User: The target is a toxin from cyanobacteria (Cyanophyceae), possibly a single domain of it, and the binder is a nanobody.

Target sequence: MSKEHRNVKLTLQAEEEFLEIYLYGKENWGKERAELFIIALYERFRLLCNNPEIGRKRDEFYPGCRSWIFENYVIFYQIKDTELEIIGVIHGSKDINLSR

Starting nanobody: QVQLQESGGGLVQAGGSLRLSCAASGTDISLFYMGWYRQAPGKEREFVATIRRSGGTRYADSVKGRFTISRDNAKNTVYLQMNSLKPEDTAVYYCAVLNLLEGDKVVIKEYWGQGTQVTVSS

The predicted pose of the binder on its target:
Amino acid sequence: MSKEHRNVKLTLQAEEEFLEIYLYGKENWGKERAELFIIALYERFRLLCNNPEIGRKRDEFYPGCRSWIFENYVIFYQIKDTELEIIGVIHGSKDINLSR
Amino acid sequence: QVQLQESGGGLVQAGGSLRLSCAASGTDISLFYMGWYRQAPGKEREFVATIRRSGGTRYADSVKGRFTISRDNAKNTVYLQMNSLKPEDTAVYYCAVLNLLEGDKVVIKEYWGQGTQVTVSS
Repeated sequence: MSKEHRNVKLTLQAEEEFLEIYLYGKENWGKERAELFIIALYERFRLLCNNPEIGRKRDEFYPGCRSWIFENYVIFYQIKDTELEIIGVIHGSKDINLSR
Repeated sequence: QVQLQESGGGLVQAGGSLRLSCAASGTDISLFYMGWYRQAPGKEREFVATIRRSGGTRYADSVKGRFTISRDNAKNTVYLQMNSLKPEDTAVYYCAVLNLLEGDKVVIKEYWGQGTQVTVSS
């Protein structure tokens, strides 16, 4: 039984959100904690590649959209043939606005 | 190799204006987050403004409404327009480029200029 290989790919929106999470952490928790947090967040993206169907279906945002909670953030993603596409990483207290 | 060079600092009276420039070489700034930071004597470096690859901007509360970050991709240059300057804006201002990802790996690379002094007299 072969396992499908997927790479993590962030949309422009998700990349910008990923960087803003780092900057927020630096400003509020310090550089070391901010670095550890974004490393852990990216490792969660990799773990989702292994079992991408565990995320909650969120077709109301995009057909095939799924979500996964990580700390105070919600990871929004879409499963594609060769990649797991991260569509957004949005703080749970914020309105969801996914640009596709 | 990324190199950043700030210019446009100087001495100005309170209420005045300055425009800082950050010329980049060794990279295409349209591909990166760019930011301005400042450090006053005896204080830690603090965030001032950032501009996203998409063009979206964010400002520290202390400068919101007075400072404007912009970029000119054709000149590979980022600007900070500083209006209504106050003595508390006195600091060395630094331009920065941040890169968090290379391929599918998290890297945390921060590139900084040498800084330009802004002094606001009362």

What is the site like?

Model: It is mostly helical. The target offers hydrophobic and aromatic residues, including F18, L19, Y22, I38, I39 and Y42, alongside acidic E15, E16, E20 and E27 and basic K26 and K31. Numbering runs sequentially along each chain, with no antibody scheme. All structures and effects on binding here come from computation, not experiment.

User: What happens with the nanobody mutations R to K at position 52 and R to N at position 58?

Model: Predicted affinity is about the same, so the starting design stays. In CDR2, K52 keeps the arginine's salt bridge to target E20 and its contact with E16. N58 gives up salt bridges to target E20 and E27, which suggests they are dispensable here.

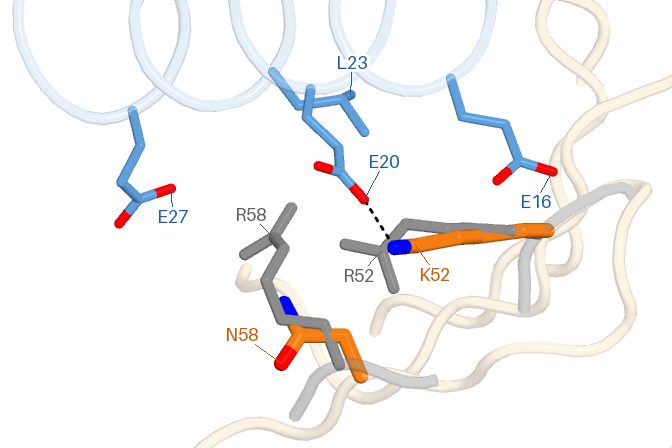
R to K at position 52 and R to N at position 58, with old side chains gray, new ones orange, and target E16, E20 and E27 blue. The close-ups each come from a single predicted structure, whose polar contacts are dashed; the text goes by what most predictions agree on, which may be fewer bonds.

User: And S to N at position 54 with I to T at position 108?

Model: The calculation has no real preference, and neither is kept. N54 loses the serine's hydrogen bonds to target E16. In CDR3, T108 trades contact with target I38 for a hydrogen bond to E35. Gains and losses may cancel.

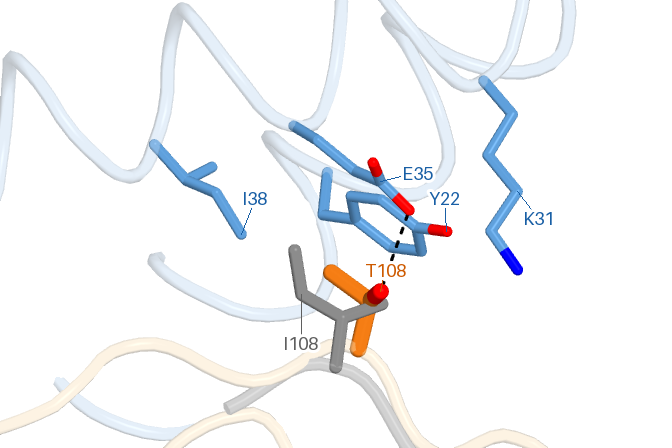
I to T at position 108, near target Y22, E35 and I38.

User: What about V to L at position 106?

Model: Predicted affinity rises, making this the best design so far. The CDR3 valine lies against target I38, I39 and Y42; leucine exchanges I38 for F18. Its extra length probably fills this hydrophobic patch better.

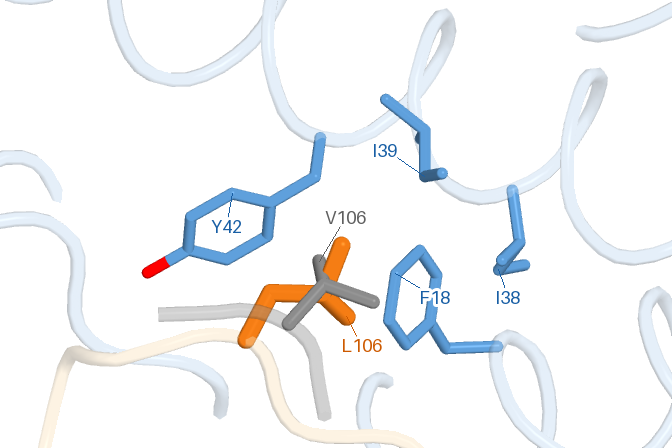
V to L at position 106, among target F18, I38, I39 and Y42.

User: How does D to G at position 104 fare?

Model: Predicted affinity increases, and G104 is carried forward with L106. Both aspartate and glycine make a backbone hydrogen bond to target Y42, so that contact does not explain the gain. Glycine may let the loop bend more comfortably.

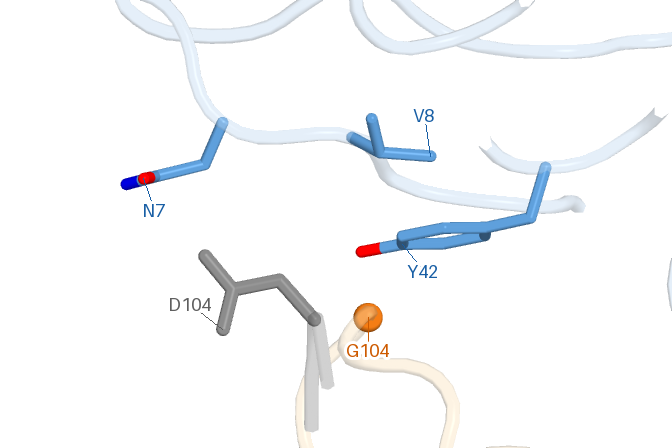
D to G at position 104, beside target N7, V8 and Y42.

User: What of Y to V at position 33 with L to G at position 98?

Model: Predicted affinity falls sharply, and the mutant is dropped. Y33, in CDR1, touches target E16, L19, E20 and L23 and hydrogen bonds to E20; valine retains only E16 and L19. In CDR3, G98 loses the leucine's contact with target L23 and merely grazes L19. Either loss could be responsible.

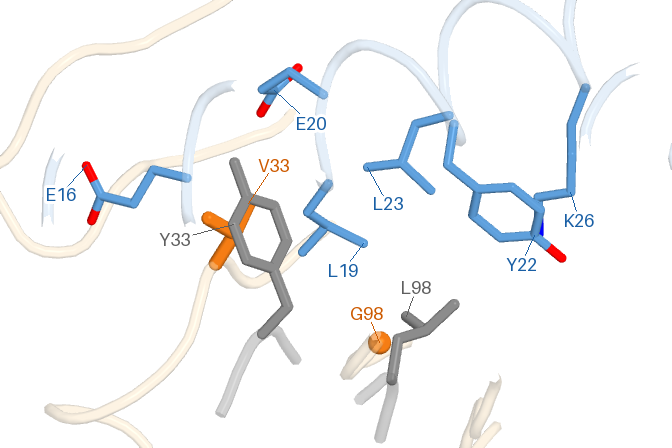
Y to V at position 33 and L to G at position 98, with target E16, L19, E20 and L23.

User: And S to D at position 54 with L to I at position 98?

Model: The calculation strongly disfavors the pair, so it is discarded. D54 rests against target L12 without the serine's hydrogen bonds to E16, and its negative charge may suit this acidic area poorly. At binder position 98, contact shifts from target L23 to L19 and Y22. The effects cannot be separated.

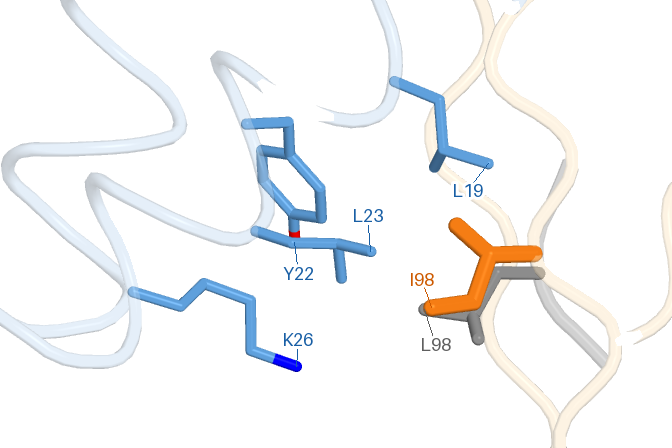
L to I at position 98, near target L19, Y22 and L23.

User: What if Y to V at position 33 accompanies G to V at position 104?

Model: There is a large decrease in predicted affinity, and neither is kept. V33 touches only target L19 and lacks the hydrogen bond to E20. V104 preserves the backbone bond to target Y42 and adds contact with N7. Both V33 mutants fare badly, which casts suspicion on it without isolating it.

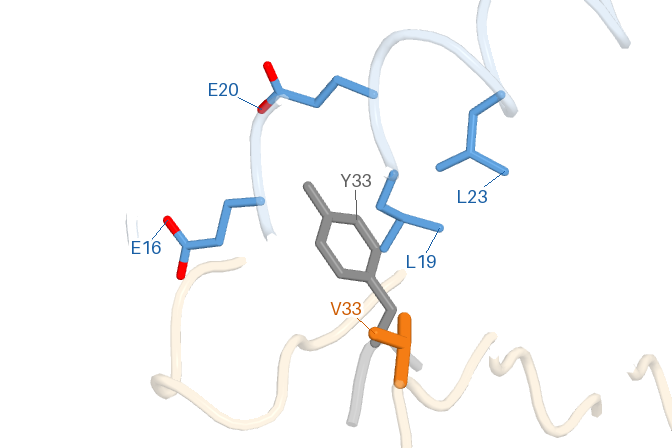
Y to V at position 33, facing target E16, L19, E20 and L23.

User: What does S to Y at position 54 do alone?

Model: Predicted affinity falls steeply, so serine stays. Tyrosine meets target L12 but gives up the hydrogen bonds to E16. Binder Y33 also loses its bond to target E20, and binder R53 its contact with target L12, so the bulky ring may disturb its neighbors.

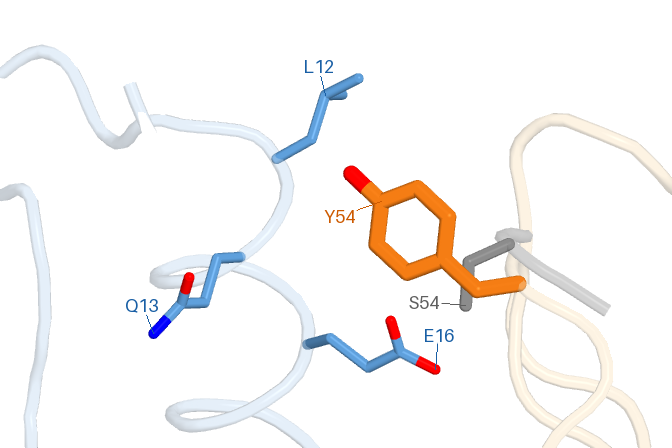
S to Y at position 54, beside target L12, Q13 and E16.

User: And L to V at position 106?

Model: This reversal is strongly disfavored by the calculation, and leucine remains. Valine holds only target Y42 here, letting go of F18 and I39. That supports the idea that this patch needs leucine's reach.

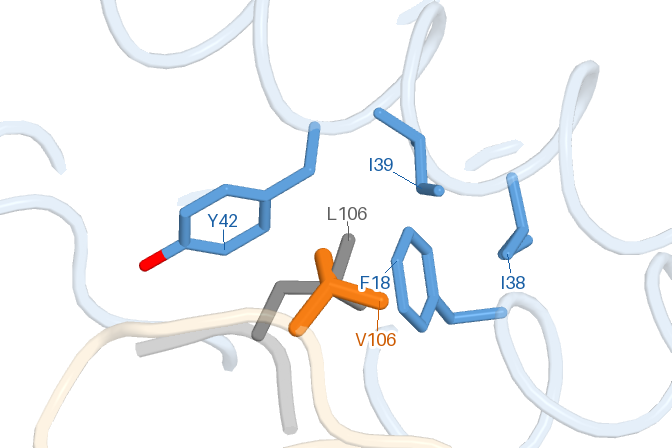
L to V at position 106, with target F18, I39 and Y42.

User: How about R to W at position 53?

Model: Predicted affinity decreases, so arginine is retained. Tryptophan spreads over target L12, E15, E16 and L19, whereas arginine touches L12 and forms a salt bridge with E15. Broader contact apparently cannot replace the charge pairing.

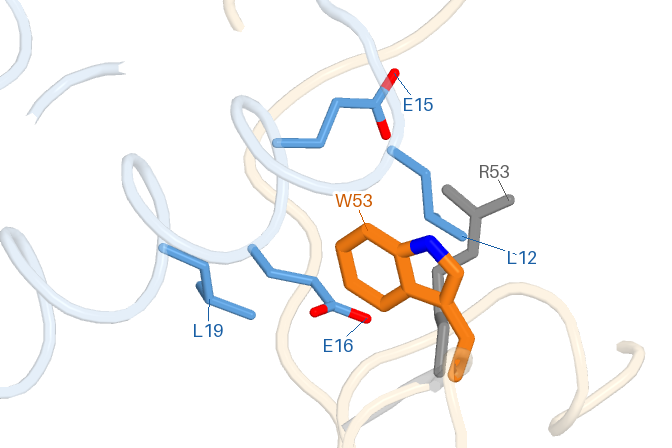
R to W at position 53, against target L12, E15, E16 and L19.

User: What comes of Y to Q at position 33 with L to V at position 98?

Model: The calculation favors this mutant, which becomes the best design so far. Q33 covers less surface than tyrosine but keeps the contact with target L19 and the hydrogen bond to E20, which valine's side chain cannot make. Binder position 98 switches from target L23 to L19 and Y22. Binder R52 and R53 also gain polar contacts with target E16, and binder L100 reaches target I38. The credit belongs to the pair.

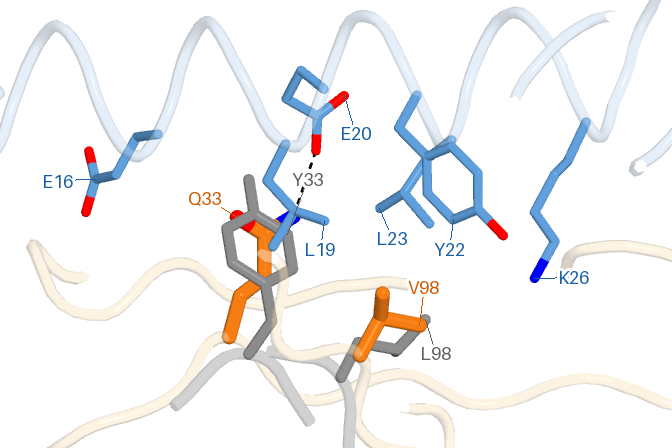
Y to Q at position 33 and L to V at position 98, with target L19, E20, Y22 and L23.

User: And N to S at position 99 with K to E at position 105?

Model: Predicted affinity holds level, and neither is adopted. Binder position 99 has no lasting target contact either way, and position 105 only brushes target Y42, probably explaining why even a charge reversal is tolerated.

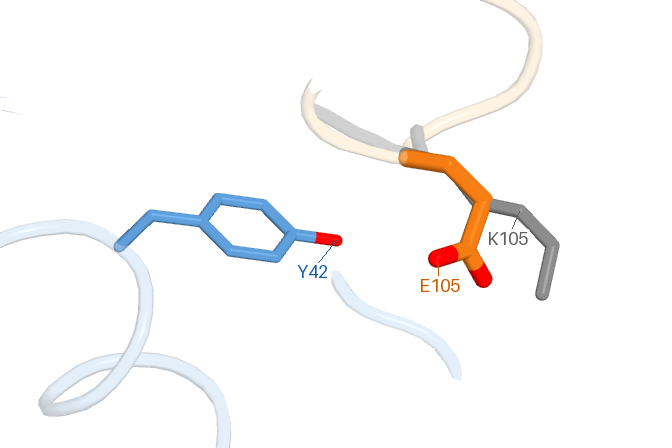
K to E at position 105, near target Y42.

User: What about R to K at position 52 by itself?

Model: It leaves predicted affinity essentially unchanged, so R52 stays. Lysine lies against target E16 and E20 without the arginine's salt bridge to E16, suggesting that this bridge adds little.

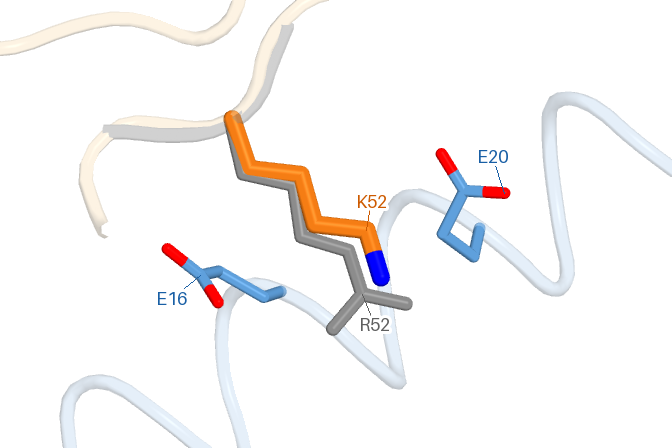
R to K at position 52, beside target E16 and E20.

User: And R to N at position 53?

Model: Predicted affinity decreases greatly, and the mutation is rejected. The short, neutral asparagine only skims target L12 and E16, losing the salt bridge to E15 and the backbone hydrogen bond to E16. Binder E110 also loses its bridge to target K31. As with tryptophan, the missing positive charge is a likely cause.

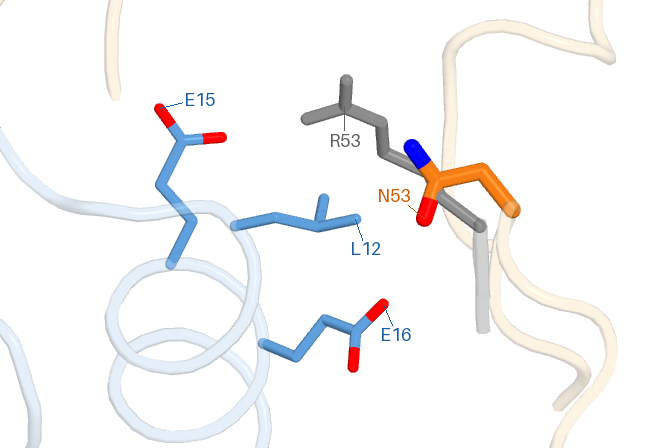
R to N at position 53, with target L12, E15 and E16.

User: How does S to T at position 54 fare with E to M at position 110?

Model: The pair is disfavored by the calculation and set aside. T54 preserves the hydrogen bonds to target E16. M110, in CDR3, loses the glutamate's salt bridges to target K26 and K31 and its hydrogen bond to Y22. That seems the likelier cause, though it is not isolated.

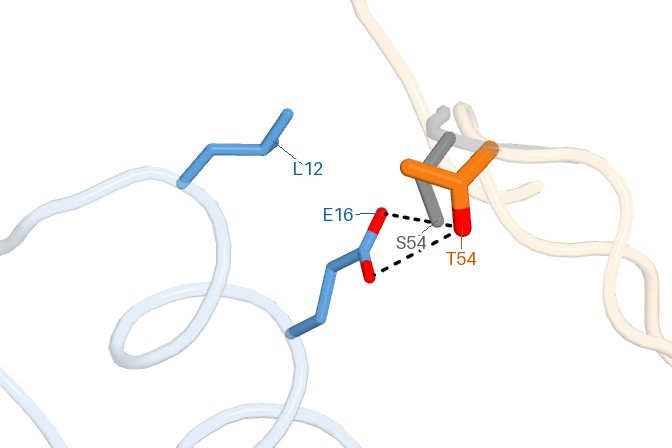
S to T at position 54, near target L12 and E16.

User: What does K to R at position 109 do?

Model: No real change in predicted affinity follows, and lysine stays. Neither side chain makes a stable contact with the target.

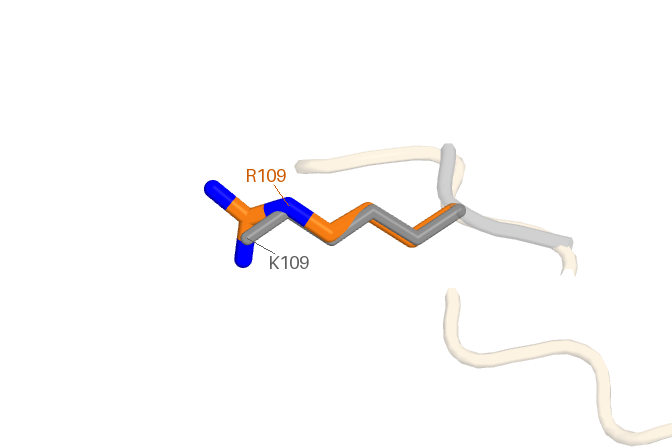
K to R at position 109, with no target residue close enough to be drawn.

User: And L to I at position 101 with L to V at position 106?

Model: Predicted affinity falls, so both leucines remain. I101 still meets target L10, F18 and Y42, but V106 loses target F18, and binder L100 loses target I38. The earlier single mutations point to position 106, although I101 may contribute.

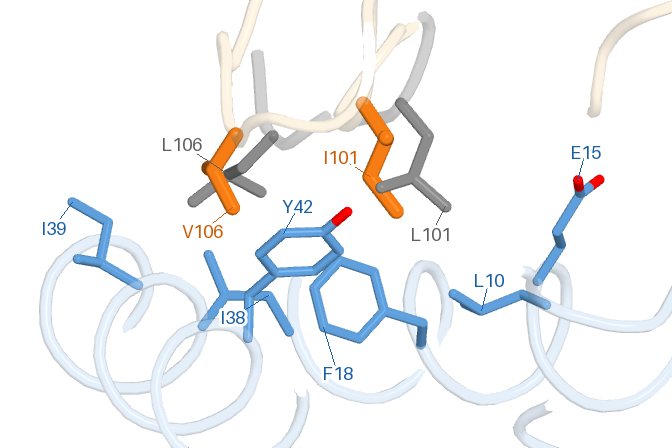
L to I at position 101 and L to V at position 106, among target L10, F18, I39 and Y42.

User: What about R to K at position 52 with S to K at position 54?

Model: Predicted affinity is much the same, and the best design so far stands. K52 touches target E16 without the salt bridge, while K54 swaps hydrogen bonds to target E16 for contact with L12. Those bonds therefore seem replaceable; perhaps added positive charge near the acidic patch compensates.

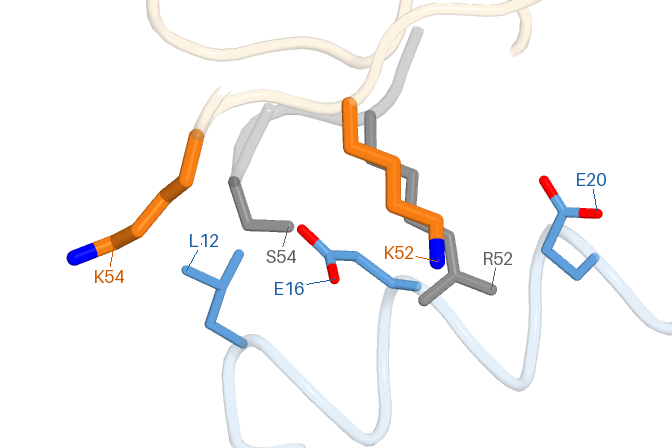
R to K at position 52 and S to K at position 54, with target L12, E16 and E20.

User: Which design is best overall?

Model: It combines V to L at position 106, D to G at position 104, Y to Q at position 33 and L to V at position 98. Its predicted affinity is far above that of the start, and its interface is confidently modelled.

Final nanobody: QVQLQESGGGLVQAGGSLRLSCAASGTDISLFQMGWYRQAPGKEREFVATIRRSGGTRYADSVKGRFTISRDNAKNTVYLQMNSLKPEDTAVYYCAVVNLLEGGKLVIKEYWGQGTQVTVSS

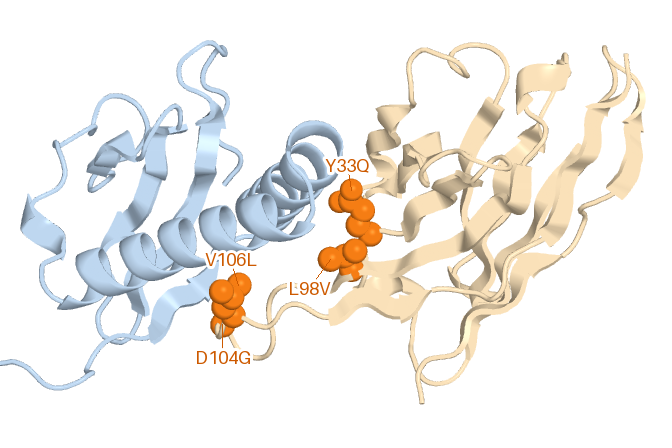
The whole final complex, with the target pale blue, the binder pale orange, and side chains that differ from the start as orange spheres.

User: What does this target want from a binder?

Model: The predictions favor aliphatic CDR3 side chains, at binder positions 98, 100, 101, 106 and 108, covering target F18, L19, Y22, I38, I39 and Y42. The clearest preference is leucine over valine at binder position 106, with glycine favored over aspartate at nearby 104.

Around that patch, they favor matched polar partners: binder R53 for target E15, probably binder E110 for target K26 and K31, and a hydrogen bond donor at binder position 33 for target E20, best as Q33 together with V98. Binder S54 suits target E16, though asparagine and lysine are tolerated in combinations. Binder positions 52, 58, 99, 105 and 109 accept the mutations tried.

On the binder, the predictions argue against replacing R53, shortening L106 or putting tyrosine at 54. Paired mutations also caution, less directly, against V33, D54, G98 and M110.